Side-chain changes in a nanobody against a YokE-like PH domain

The surface covered by the nanobody consisted of several β-strands and an adjoining leucine-rich loop, and was largely hydrophobic with scattered charges. It belonged to a YokE-like PH domain-containing protein from Actinomycetota.

Target sequence: MTAAEIQREKDLLPFGWGRFGKSLDHLTDLTEPSERLLAACVGLNPTFEHRTITLAGGLRELSKSTNVVLAATDRQLLIVATGAGGAPREHTSLDYRGMEVVEVGKRDLRVRWPEAEMQVKGIAKSMLPAFATALRDQLAG

Starting nanobody: QVQLVESGGGLVQAGGSLRLSCAASGFTSFILLMAWYRQAPGKEREWVAAIGAGTGETKYADSVKGRFTISRDNAKNTVYLQMNSLKPEDTAVYYCYVFTLRKYWGQGTQVTVSA

Predicted complex (target, then binder):
């Protein structure tokens, strides 16, 4: 993953969202040098539901106080939890196998995989179209 | 280096009790949910009990409500299953499960309840 690929995605950040640049920069620490960043987006207050276990309070660690950077690469979907200041915290990676884009709105995205479903709202409009296209292209391959 | 280590299984007579433990280590991802599943011979793996990592909210399968209690020691990343009033139909391999948006399974611990 190259600095130029990361800068391309940072240039799409809306005015006032520059704080998430740190989490985009962090993607190089999570990936091999040869791994390609296809697109990224930033979402606010994601929600998650486990496919078979439903808790009334939801999966709160990522739903109310956490924002996320989503990065579609040529190998995986990276999910990076961010603090209020946009700094990276924990991350996980998801295999594309069995993954499905359920819905793409103007600023929202719903993605499903065998274990869970994620809904992300408040996604930067400047980032979502390219991200959704890149993700769908990987899932079609 | 993710490890889930179950313990506390064994042989017990019907009406007896066992306490299962699962120590989780090596996670760099956010833990959202911890759970116990079980698999009886010739059957599919089924969910038994779950606990939310942040809230501590618990949920149980109908077949174990009132008999089993899931709990967690947050300081040790350890989840427990207290199993009371055991029945022969509770005989299974019990699996620890951790969810971080990906699923992680322990190797399982055998519980055998004799009539």
């Amino acid at each position: 993953m190259t600095a130029a690929e990361i800068q391309r995605e940072k240039d799409l950040l809306p005015f006032g969202w520059g704080r998430f640049g740190k989490s985009l920069d962090h993607l190089t620490d999570l990936t091999e040098p040869s791994e390609r960043l296809l697109a990224a987006c930033v979402g606010l207050n994601p929600t998650f539901e486990h496919r078979t276990i439903t808790l009334a309070g939801g999966l709160r660690e990522l739903s109310k106080s956490t924002n996320v950077v989503l990065a579609a690469t040529d190998r995986q979907l990276l999910i990076v939890a961010t603090g209020a200041g946009g700094a990276p915290r924990e991350h996980t990676s998801l295999d594309y196998r069995g993954m499905e884009v359920v819905e793409v709105g103007k600023r929202d995205l719903r993605v499903r995989w065998p274990e869970a479903e994620m809904q992300v709202k408040g996604i930067a409009k400047s980032m979502l179209p390219a991200f959704a296209t890149a993700l769908r292209d990987q899932l079609a391959g | 280096q993710v490890q889930l280590v179950e313990s506390g299984g064994g042989l017990v007579q019907a009406g007896g009790s066992l306490r299962l433990s699962c120590a989780a280590s090596g996670f760099t991802s956010f833990i959202l949910l911890m759970a116990w599943y079980r698999q009886a011979p010739g059957k599919e793996r089924e969910w038994v009990a779950a606990i939310g990592a942040g809230t501590g909210e618990t949920k149980y399968a109908d077949s174990v409500k009132g008999r089993f209690t899931i709990s967690r020691d947050n300081a040790k990343n350890t989840v427990y299953l207290q199993m009371n009033s055991l029945k022969p139909e509770d005989t299974a391999v019990y699996y620890c499960y951790v969810f971080t948006l990906r699923k992680y399974w322990g190797q399982g611990t055998q519980v055998t309840v004799s009539a």

All structures and outcomes were computed predictions, not laboratory measurements. Residues were numbered sequentially along each chain, without an antibody scheme. Every change was made in the nanobody and compared with the working design, the best so far, which was replaced only when bettered.

(1) G52M was read as a probable loss in predicted affinity. In CDR2, Gly52 had only grazed the target's Leu55, whereas methionine rested against it. However, nanobody Leu32 lost target Leu59, and nanobody Lys59 lost its hydrogen bond to the backbone of target Thr54, suggesting that the added bulk disturbed neighbouring contacts.

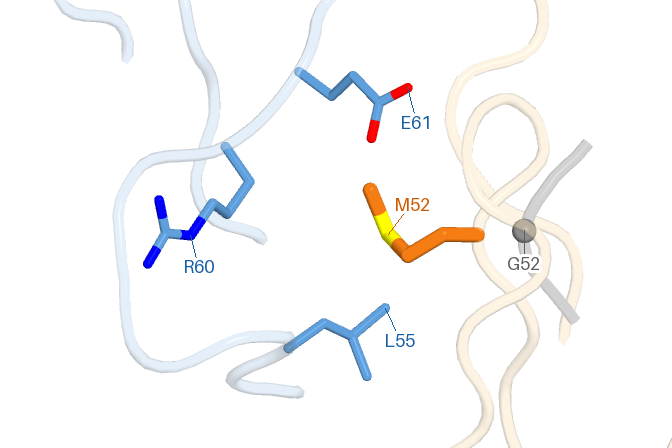
G52M beside target Leu55, Arg60 and Glu61, with the old side chain gray, the new one orange and target residues blue. The close-ups each come from a single predicted structure, whose polar contacts are dashed; a bond that most other predictions lack is treated as absent in the text.

(2) Per the model, T55E probably impaired recognition severely. Thr55 of CDR2 had lain against the target's Arg60. Glutamate might have paired with that arginine, but the variant could not be placed reliably, and the contacts did not explain why.

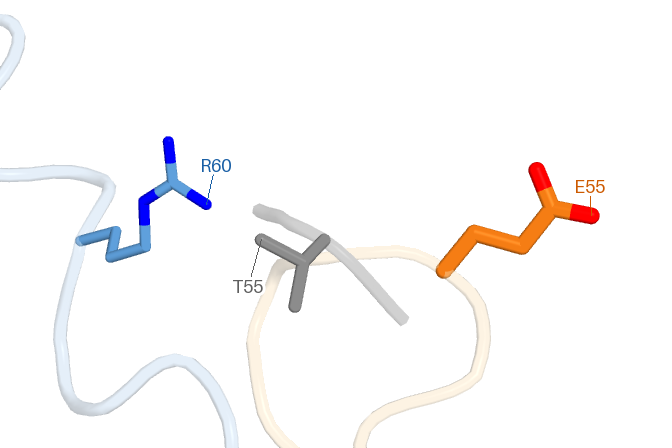
T55E beside target Arg60.

(3) The A50T and F99Y changes together were predicted to hurt binding badly. Ala50 of CDR2 had touched target Ile53, and Phe99 of CDR3 had met target His50, Leu59, Glu115 and Ala116. No dependable complex emerged. Each change added a hydroxyl at a mostly nonpolar contact, and either could have been responsible.

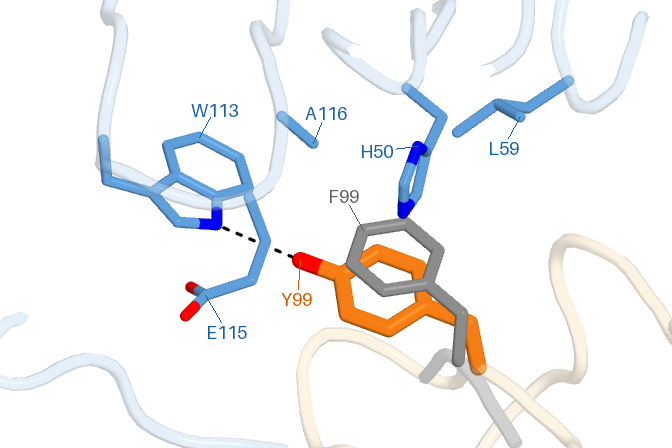
F99Y among target His50, Leu59, Trp113, Glu115 and Ala116.

(4) The modelled grip of the R102Y variant loosened. Arg102 of CDR3 had leaned on the target's Leu94. A rigid ring may have fitted less readily than the flexible arginine, although the variant's placement was too uncertain to tell.

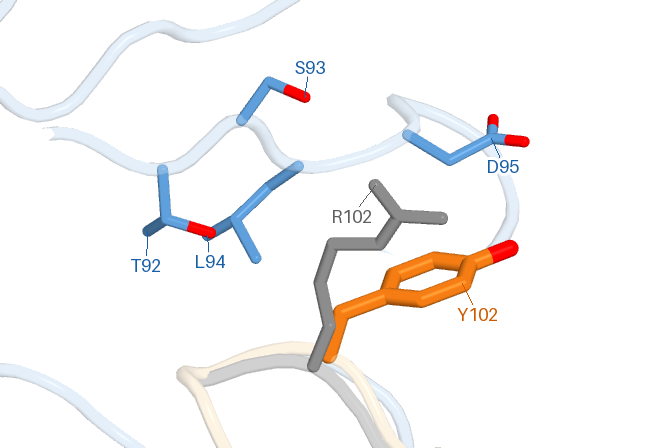
R102Y near target Thr92, Ser93, Leu94 and Asp95.

(5) For L32R, the prediction was a large loss in affinity. Leu32 of CDR1 had sat against target Leu59 and Leu62, and with arginine the model found no convincing arrangement. A charge was presumably costly between these hydrophobic side chains.

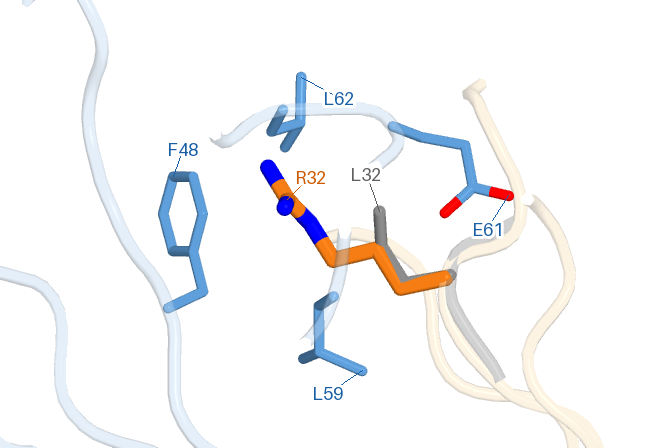
L32R with target Phe48, Leu59, Glu61 and Leu62.

(6) According to the model, E57L probably weakened recognition. Glu57 of CDR2 had lain along target Leu55 and Ala56 while hydrogen-bonding to the backbone of Ala56 and Gly57. The leucine side chain could form no such bonds and only brushed the loop, which likely accounted for the loss.

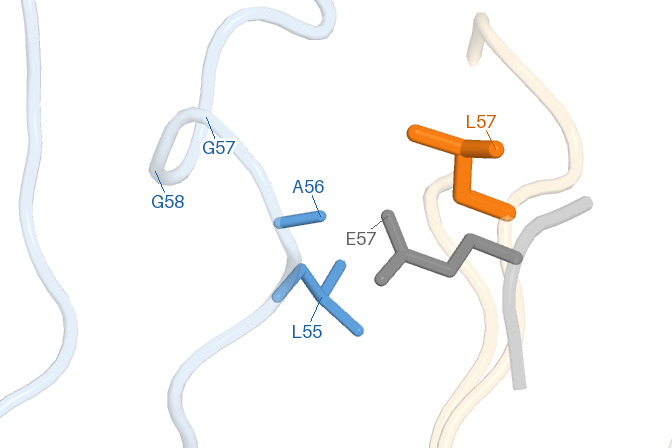
E57L beside target Leu55, Ala56, Gly57 and Gly58.

(7) The K103D change was predicted to be about neutral for binding. Lys103 of CDR3 had formed a salt bridge with the target's Glu115. Aspartate kept the contact but brought like charges together, so the bridge appeared to contribute little. Lysine was retained.

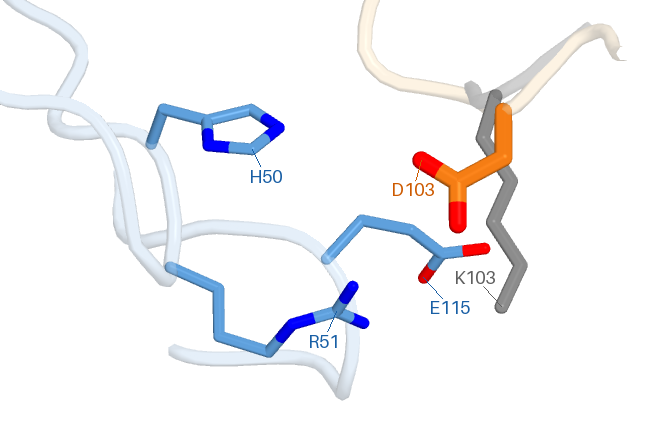
K103D near target His50, Arg51 and Glu115.

(8) With G54N and K103E, the predicted grip tightened. In CDR2, Gly54 had scarcely reached target Glu61, whereas asparagine contacted Glu61 and Leu62 and hydrogen-bonded to the backbone of Arg60. Glu103 exchanged the salt bridge with target Glu115 for one with Arg51, while staying close to Glu115. Either change could have supplied the gain, and both entered the working design.

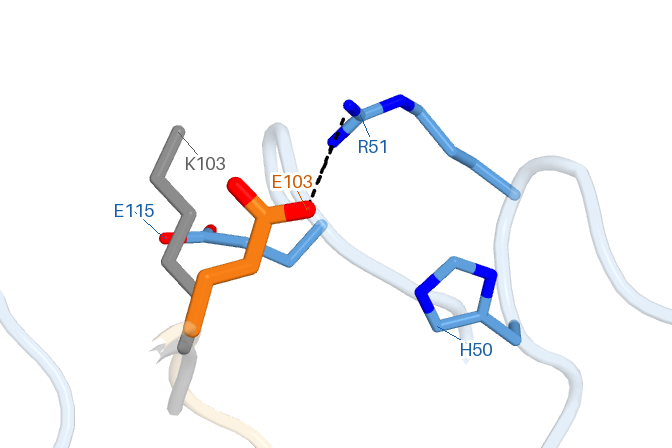
K103E near target His50, Arg51 and Glu115.

(9) L101P was read as a probable gain in computed affinity. Leu101 of CDR3 had contacted target Phe48, Thr92 and Trp113. Proline kept these and added Leu94, perhaps also stiffening the loop. Elsewhere, nanobody Leu32 reached target Glu61, although several contacts lapsed, including hydrogen bonds from position 101 to target Trp113 and from nanobody Ser29 to target His91. Proline was carried forward.

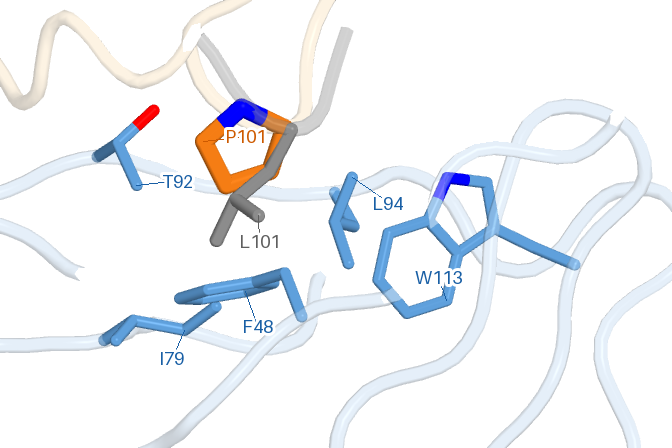
L101P among target Phe48, Ile79, Thr92, Leu94 and Trp113.

(10) In the model, A35R with I51V probably impaired recognition greatly. Ala35 of CDR1 and Ile51 of CDR2 had made only glancing contact with target Ile53 and Leu55, respectively. The variant had no trustworthy placement. Arginine may have crowded Ile53, but its effect was not separated from that of valine.

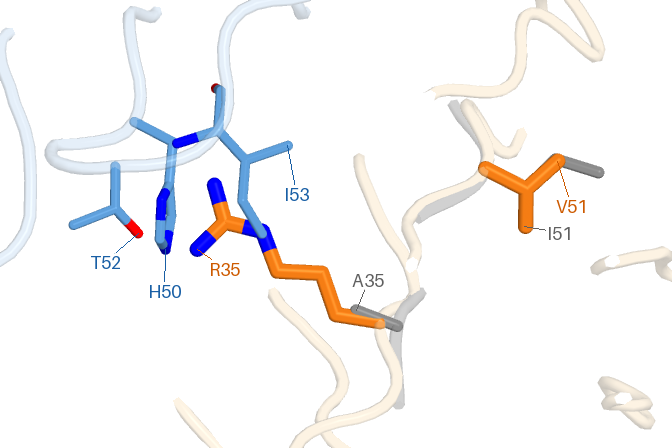
A35R and I51V with target His50, Thr52 and Ile53.

(11) The T28I change was predicted to help binding. Thr28 of CDR1 had skimmed target Glu90 and His91, and isoleucine made no consistent contact. The benefit therefore seemed indirect: nanobody Ser29 regained its hydrogen bond to the His91 backbone, and the backbone of nanobody Phe30 formed one with Glu90. Ile28 joined the working design.

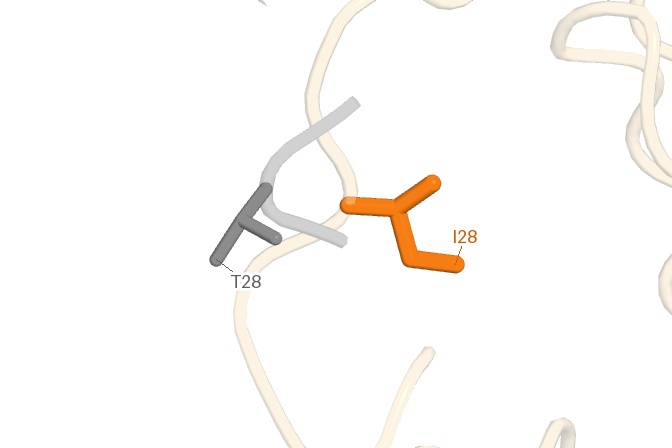
T28I, with no target residue near enough to be drawn.

(12) With L33V and R102P, the computed grip loosened sharply. Leu33 of CDR1 had spanned target His50, Ile53, Leu55 and Leu59, but the shorter valine reached only Ile53. Position 102 moved from target Ser93 to Phe48 and Thr92 as the nanobody shifted, and its Ser29 lost the bond to target His91. Poorer hydrophobic filling was a plausible cause, though proline may have contributed.

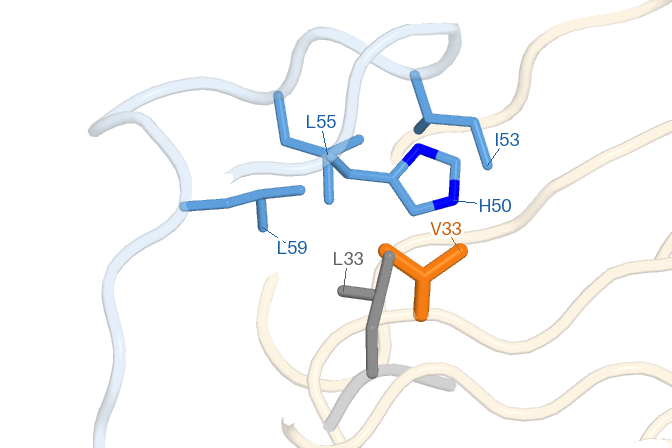
L33V among target His50, Ile53, Leu55 and Leu59.

(13) For L33P with N54S, the model indicated a large loss in affinity. Leu33 had filled the same hydrophobic site, while Asn54 by now only skirted target Arg60, Glu61 and Leu62. No reliable complex was obtained. Removing the leucine seemed the likelier cause, but neither change was tested alone.

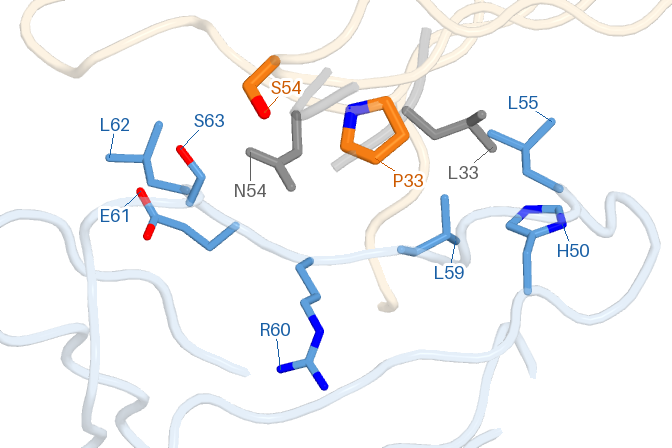
L33P and N54S with target His50, Leu55, Leu59, Arg60, Glu61 and Leu62.

(14) Per the model, F30W with I31K probably damaged recognition severely. Phe30 of CDR1 had nestled among target Phe48, Glu61, Ile79, Glu90, His91 and Thr92. Tryptophan kept Phe48 and Ile79 but otherwise turned to Leu62, Val68 and Ala81, while Lys31 lost the faint contacts of isoleucine. The nanobody shifted and shed its hydrogen bonds to target Glu90, His91 and Thr52, possibly because of the larger ring, although lysine could not be excluded.

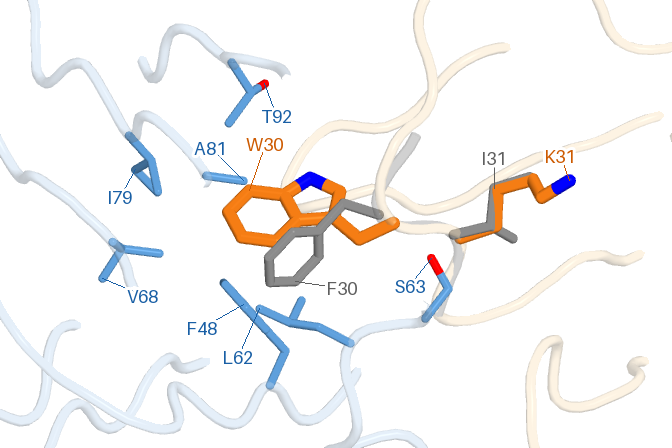
F30W and I31K with target Phe48, Leu62, Val68, Ile79 and Ala81.

(15) The L32W and A50I changes were expected to hurt binding greatly. Leu32 had by then settled against target Phe48, Arg60 and Glu61, and tryptophan traded Arg60 for Leu62 and Ser63. Position 50 left target Ile53 for Leu55. Despite new hydrogen bonds from CDR2 to Glu61, nanobody Phe30 lost Phe48 and Glu61, and framework Tyr37 lost its bond to target Thr52. The combined bulk may have displaced better contacts.

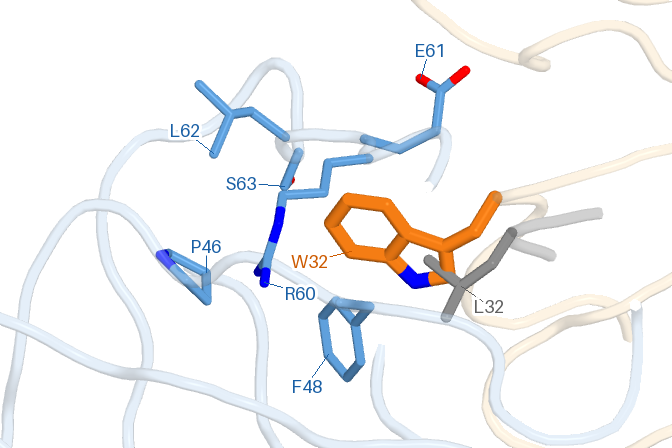
L32W among target Phe48, Arg60, Glu61, Leu62 and Ser63.

(16) The predicted grip of the Y97I variant loosened markedly. Tyr97 of CDR3 had both rested on and hydrogen-bonded to the target's His50. Isoleucine, lacking ring and hydroxyl, touched target Ile53 instead. The nanobody shifted and its CDR1 contacts rearranged, suggesting that tyrosine had helped fix its orientation.

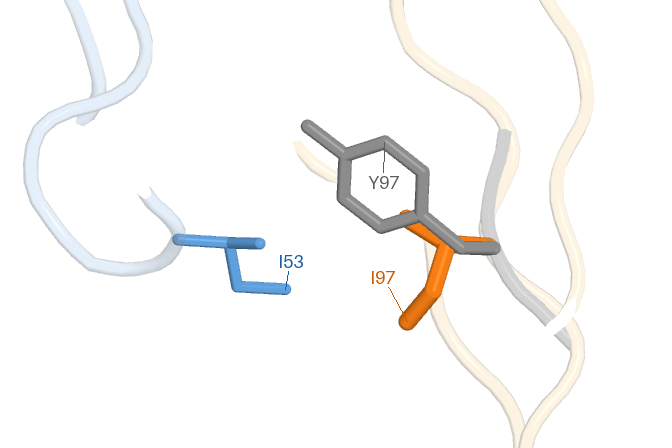
Y97I beside target Ile53.

(17) N54K with P101A was read as making no real difference to predicted affinity. Lysine replaced the marginal contacts of Asn54 by lying against target Arg60, despite their like charges. Ala101 lost target Thr92 and Leu94 but kept Phe48 and Trp113, along with the backbone bond to Trp113 that proline had by then recovered. A new hydrogen bond from nanobody Thr100 to Thr92 may have compensated. Neither change was adopted.

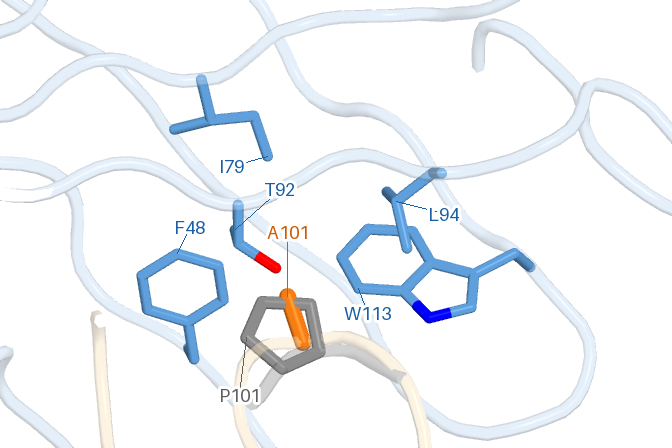
P101A among target Phe48, Ile79, Thr92, Leu94 and Trp113.

The best design overall carried T28I, G54N, L101P and K103E. Its interface was modelled with confidence, and it was predicted to bind far better than the starting nanobody.

Final nanobody: QVQLVESGGGLVQAGGSLRLSCAASGFISFILLMAWYRQAPGKEREWVAAIGANTGETKYADSVKGRFTISRDNAKNTVYLQMNSLKPEDTAVYYCYVFTPREYWGQGTQVTVSA

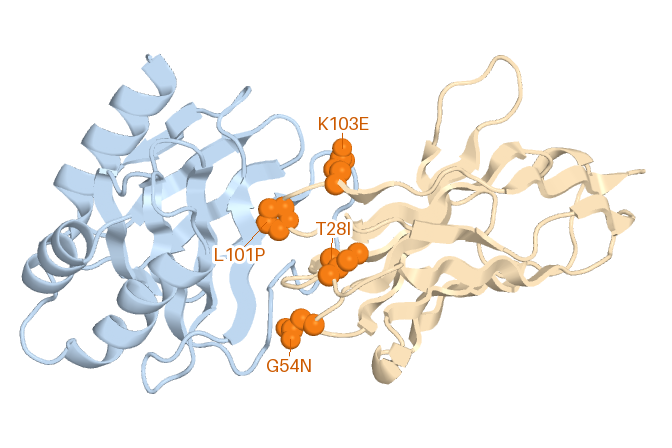
The final complex, with the target pale blue, the nanobody pale orange and side chains differing from the start as orange spheres.

Overall, the predictions favored closely fitted nonpolar side chains in the nanobody: Phe30 and Pro101 on the target strands around Phe48 and Thr92, Leu32 beside them, Leu33 and Phe99 against target His50 and Leu59, and Ala50 with framework Tyr37 and Trp47 around target Ile53. Support for positions 30, 33, 50 and 99 came only from paired changes. Among polar contacts, they favored Tyr97 at target His50, Glu57 at the loop backbone, and hydrogen bonds from Ser29 and the Phe30 backbone to target His91 and Glu90, which accompanied isoleucine at position 28. Position 103 tolerated either charge.

The predictions disfavored arginine at nanobody position 32, methionine at 52, glutamate at 55 and tyrosine at 102, as well as combinations that shortened Leu33 or enlarged residues 30, 32, 35 or 50. On this surface, preserving the close fit and its hydrogen bonds appeared to matter more than adding bulk or matching charges.